# Mutating a nanobody against a DUF3237 protein

The target is a DUF3237 domain-containing protein from unclassified Betaproteobacteria.

Target sequence: MTIQRGLKSVAVCATILFASLVQSAPTLEAIGTFKMDLQESSAIDNQAISGKFGGGTLTFSNGGGAVIETCVEDGYIKSSGIIDFNLRCFAKLDDGVAMLIRYTGLIKTGEGFWDRFLAGEVTGPGRSMDFWCNEMKMITTSEKYGWVNETMFIGEGANLSVPTADGPGIVHYELYALRH

Starting nanobody, numbered sequentially along the chain: QVQLVESGGGSVQAGGSLRLSCAASGSVSDIAALGWFRQAPGKEREGVAALHRILDTIYYANSVKGRFTVSLDNAKNTVYLQMNSLKPEDTALYYCAATKRFWLGMVDERDYDYWGQGTQVTVSA

Every complex described here is a computed model, so the binding outcomes are predictions rather than measurements.

## CDR1 and its surroundings

The first variant combines S29G and D30G. The binder's Ser29 grazes target Asp45 and Asn46, while its Asp30 hydrogen-bonds to the Asp45 backbone. The variant ranks lower than the parent sequence and has no reliable placement on the target. Two glycines may loosen the loop as well as removing the aspartate's hydrogen bond.

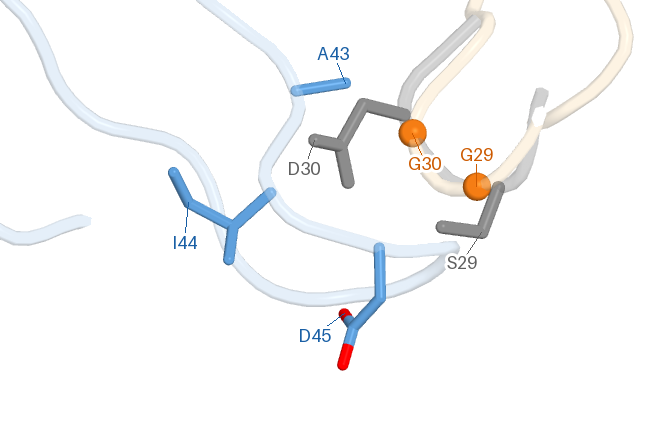
S29G and D30G beside target Ala43, Ile44 and Asp45, with old side chains gray, new ones orange and target residues blue. Dashes in these pictures mark polar contacts in a single prediction; the text goes by what most predictions agree on, which may be fewer bonds.

Next, S29H changes the same serine, and L55Y replaces a CDR2 leucine resting against target Trp114. The predicted effect is negative. The binding geometry is uncertain, and although either ring could be too bulky, neither mutation can be blamed alone.

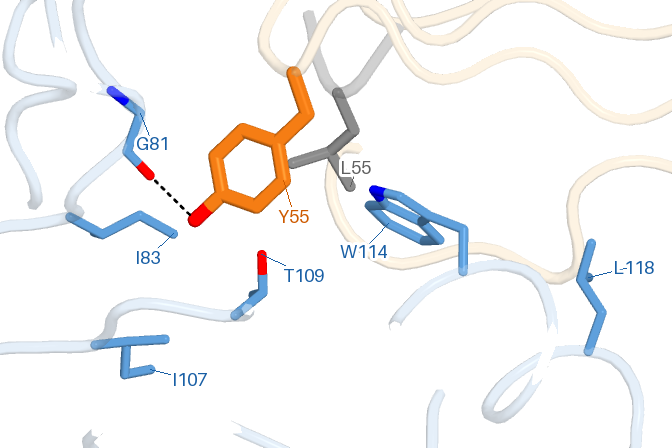
L55Y near target Ile83, Trp114 and Leu118.

A32V enlarges a CDR1 alanine that only brushes target Ala43. It underperforms in silico, with no dependable docking arrangement. There may be little room here for a branched side chain.

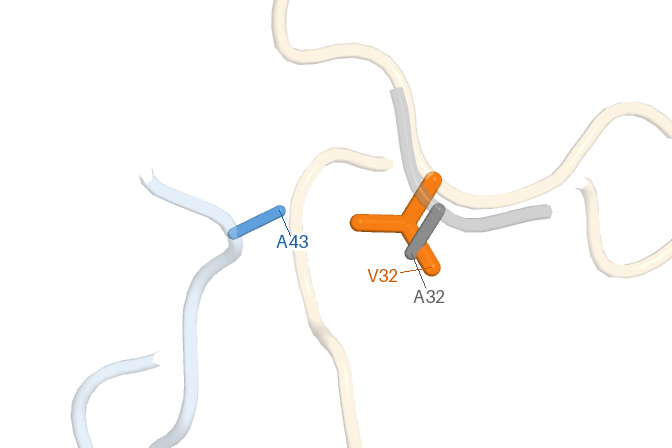
A32V next to target Ala43.

## CDR3 along the target's Ser41 strand

W103S replaces a binder tryptophan that lies against target Leu38, Ser41, Ile83, Trp114 and Leu160 and makes a backbone hydrogen bond to Ser41. The variant comes out behind in the prediction and finds no convincing position. Serine is probably too small and polar for this largely hydrophobic pocket.

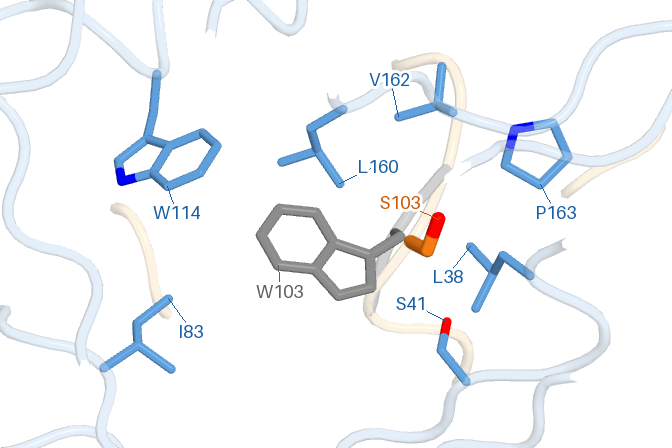
W103S laid onto the parent's pose, among target Leu38, Ile83, Trp114 and Leu160.

Another variant changes that tryptophan through W103L and adds K100S, at a lysine whose backbone pairs with that of target Ala43. The ranking is essentially unchanged. Ser100 keeps the backbone bond, Leu103 meets target Ser41, Trp114 and Val162, and binder His52 picks up target Leu118. In this pairing, a smaller hydrophobic residue seems an adequate substitute for the ring.

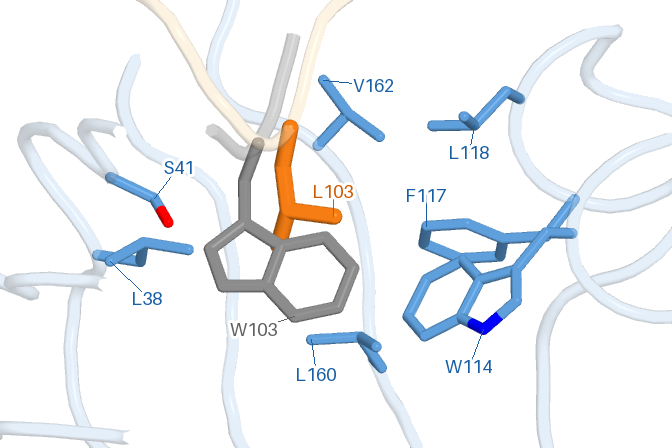
W103L with target Ser41, Trp114 and Val162.

K100S alone, again opposite target Ala43, also comes out level with the parent sequence. The backbone bond persists, and binder Arg53 gains a hydrogen bond to target Asn46. Position 100 apparently works through its main chain, making the lysine side chain dispensable. The starting nanobody remains the parent sequence.

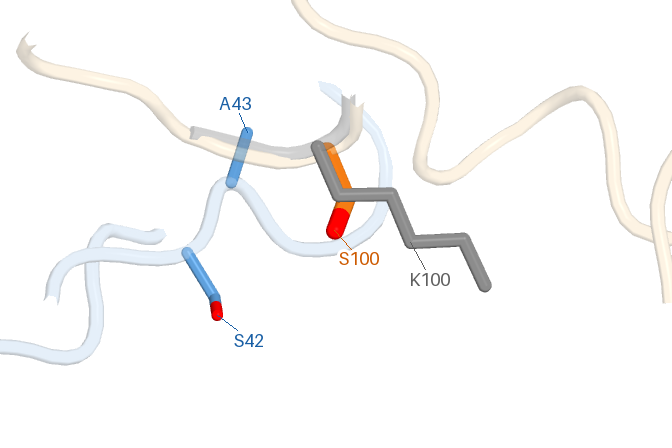
K100S alongside target Ser42 and Ala43.

## CDR2 between the target's Asn46 loop and Trp114 helix

K100S is now paired with I54L, at a CDR2 isoleucine that contacts target Asn46 and Ile77. This variant ranks far higher and becomes the parent sequence. Both mutated positions keep their partners, but binder Ser29 now sits against target Asp45 and forms main-chain hydrogen bonds with Asp45 and Asn46. Since K100S alone is neutral, I54L is the likely source of the gain, perhaps in concert with it. Moving the side-chain branch outward may let neighboring CDR1 settle onto the target loop.

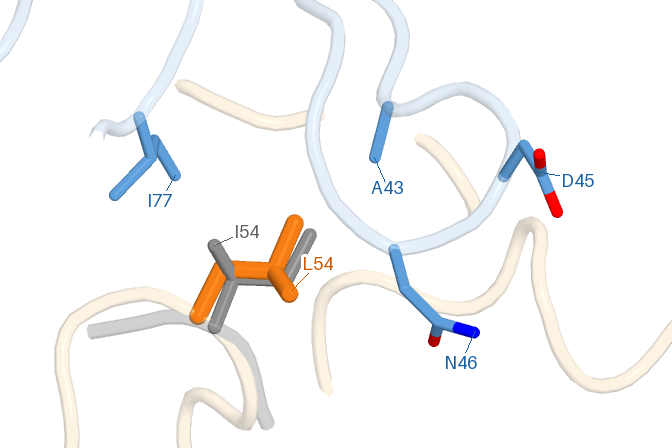
I54L near target Asp45, Asn46 and Ile77.

T57A and I58T come together. In the parent, Thr57 leans on target Trp114 and Asp115, and the Ile58 backbone hydrogen-bonds to Asp115. The pair is expected to enhance affinity, and both mutations are carried forward. Ala57 and Thr58 make the same contacts as their predecessors, so the contacts neither explain the gain nor show which mutation matters.

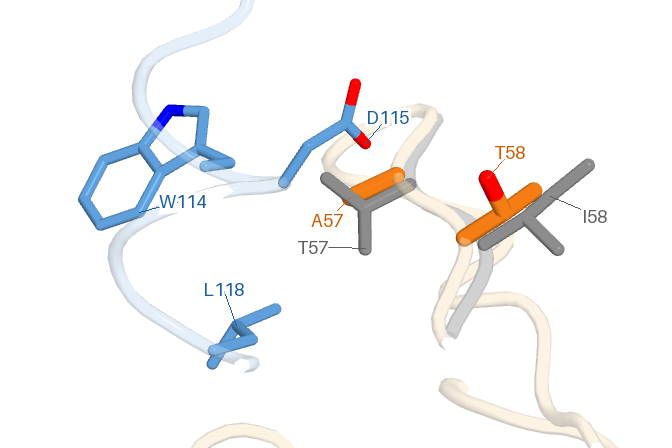
T57A and I58T beside target Trp114, Asp115 and Leu118.

## The flanks of the hydrophobic pocket

S29P alters the serine bonded to the target's Asp45 and Asn46 backbones. With it, F102V replaces a CDR3 phenylalanine that covers target Ile49 and Ile77 and bonds through its backbone to Ser41. The variant ranks lower. Pro29 loses the Asp45 hydrogen bond, as might be expected of a residue with no amide hydrogen. Val102 reaches target Ala43 and Ile49 but not Ile77, and binder Trp103 loses target Phe117. Either mutation could account for the decline.

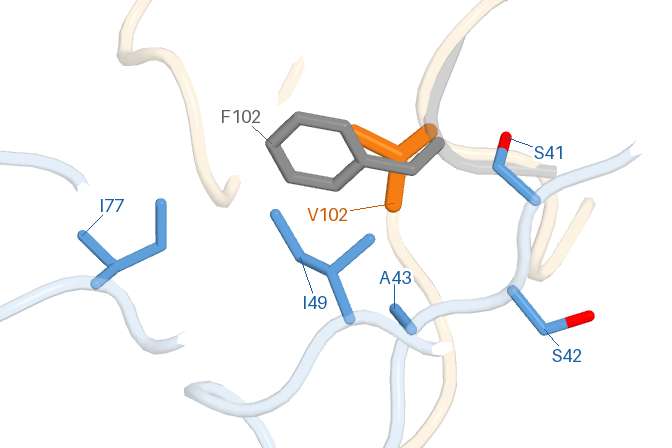
F102V among target Ser41, Ala43, Ile49 and Ile77.

G105L adds a side chain where a CDR3 glycine scarcely reaches target Val162 and Pro163. It outperforms the parent sequence in silico and is kept. Leu105 lies against target Val162 and Thr164. Elsewhere, binder Leu55 gains contact with target Ile83, and binder Met106 forms a main-chain hydrogen bond with target Leu118. The leucine probably covers surface that glycine leaves bare and may also steady the loop.

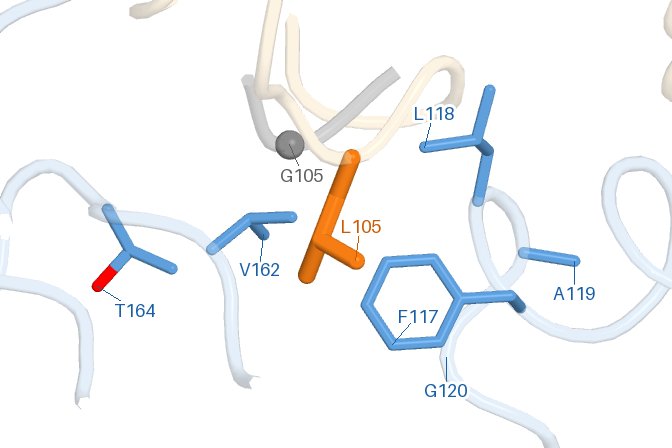
G105L near target Leu118, Val162 and Thr164.

L54R puts a charge in place of the leucine touching target Asn46. This mutation is expected to reduce affinity. Arg54 contacts target Asn46 and Ile77 and hydrogen-bonds to the Asp45 backbone, but binder Ser29 loses both main-chain bonds and binder Arg53 loses its bond to Asn46. The long side chain seems to win its own interaction at its neighbors' expense.

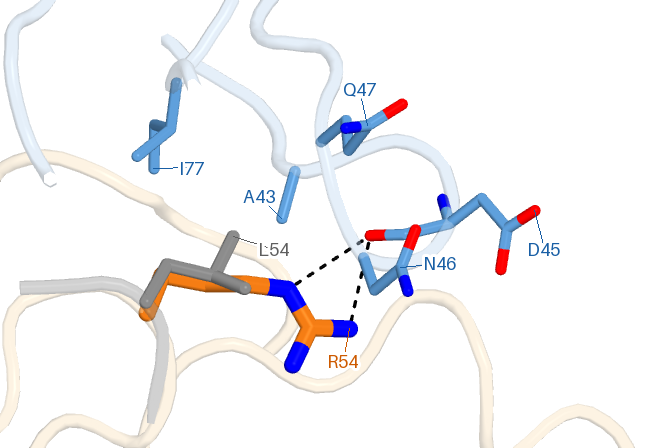
L54R with target Asp45, Asn46 and Ile77.

L104I and L105I exchange two CDR3 leucines for their isomer. Leu104 only skims target Leu118 and Val162, whereas Leu105 rests on Val162 and Thr164. The predicted effect is neutral, and the parent sequence stays. Ile104 remains peripheral, while Ile105 keeps Val162 and trades Thr164 for target Ala119, apparently an even exchange.

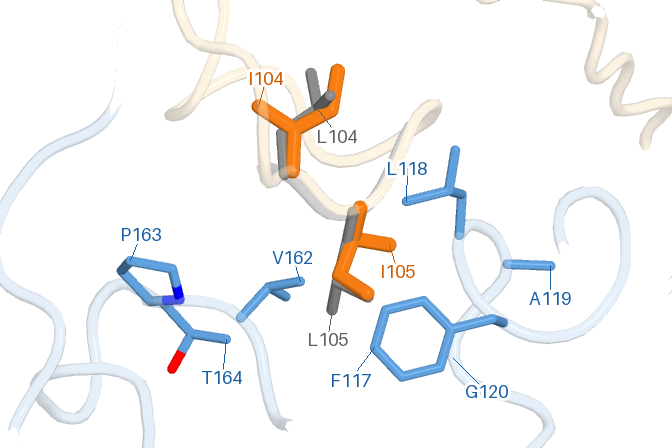
L104I and L105I beside target Leu118, Ala119, Val162 and Thr164.

L105I by itself, at the leucine touching target Val162 and Thr164, also ranks about the same and is not adopted. Ile105 again meets target Ala119 and Val162, suggesting that hydrophobic bulk matters more here than exact branching.

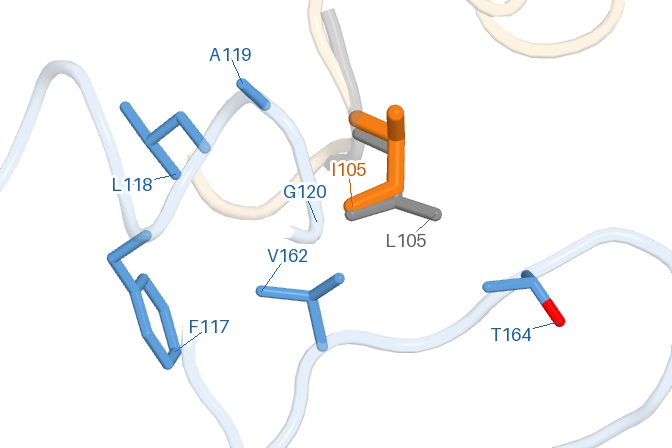
L105I near target Ala119, Val162 and Thr164.

## The target helix and the adjacent strands

Y59M replaces a CDR2 tyrosine lying on target Ala119, and F102N replaces the ring against target Ser41, Ile49 and Ile77. The variant falls far behind in the prediction, with no trustworthy bound arrangement. A polar amide would suit the two isoleucines poorly, though losing the tyrosine may contribute too.

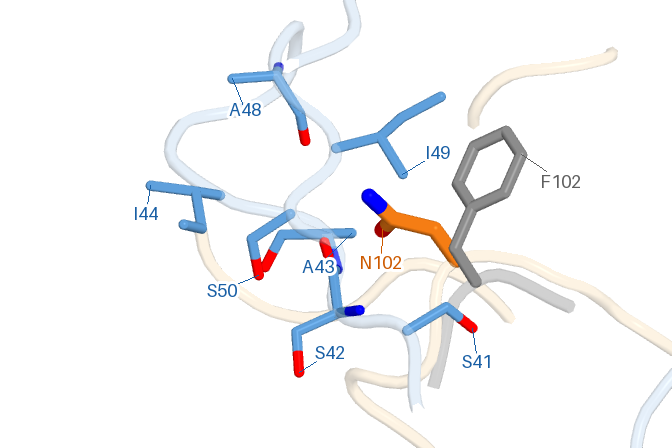
F102N superimposed on the parent's pose, near target Ser41, Ala43 and Ile49.

H52I and A57W both face the target helix, where binder His52 touches Leu118 and binder Ala57 touches Trp114. The predicted effect is strongly negative. Ile52 retains Leu118, and Trp57 spreads over Trp114, Asp115 and Leu118, hydrogen-bonding to Asp115. Across the interface, however, binder Ser29 loses target Asp45 and binder Arg53 loses its bond to target Asn46. The pair may shift the nanobody enough to disturb that loop.

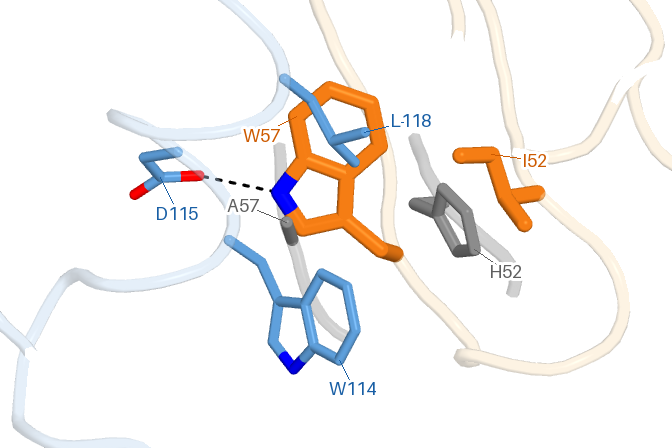
H52I and A57W against target Trp114, Asp115 and Leu118.

H52I is also combined with A32I, changing the histidine on target Leu118 and the alanine lightly touching target Ala43. This variant ranks far lower, and its placement is unresolved. Crowding at position 32 would fit the A32V result, but H52I appears in two large declines and is never tested alone.

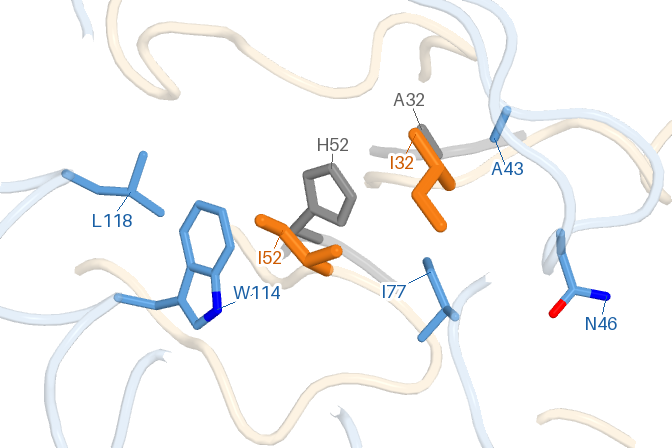
A32I and H52I with target Ala43, Asn46, Trp114 and Leu118.

## The interface as a whole

The best design carries I54L, T57A, I58T, K100S and G105L. It ranks far higher than the starting nanobody, and its interface is predicted with confidence.

Final sequence: QVQLVESGGGSVQAGGSLRLSCAASGSVSDIAALGWFRQAPGKEREGVAALHRLLDATYYANSVKGRFTVSLDNAKNTVYLQMNSLKPEDTALYYCAATSRFWLLMVDERDYDYWGQGTQVTVSA

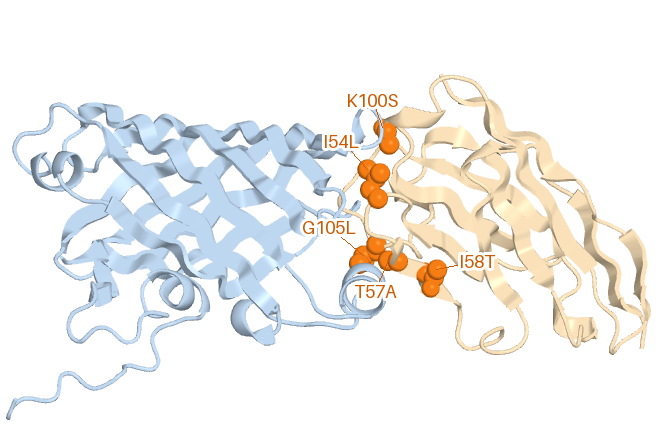
The final complex, with the target pale blue, the binder pale orange and side chains that differ from the start as orange spheres.

The predictions favor a hydrophobic CDR3. Binder Phe102 covers target Ile49 and Ile77, and binder Trp103 fills the pocket around target Leu38, Ile83, Trp114 and Leu160, although leucine is tolerated there alongside K100S. At position 105, leucine or isoleucine suits target Val162.

Around this core, the models favor binder Leu54 beside target Asn46, with His52, Leu55, a small Ala57 paired with Thr58, and Tyr59 facing the target helix. Backbone hydrogen bonds from binder positions 29, 58, 100, 102, 103 and 106 complete the interface.

The predictions argue against serine at 103, arginine at 54 and added bulk at 32. With less certainty, because the mutations come in pairs, they also disfavor tryptophan at 57 and the replacements tried for Ser29, His52 and Phe102. New local contacts do not appear to pay when they cost the binder its hydrogen bonds to target Asp45 and Asn46.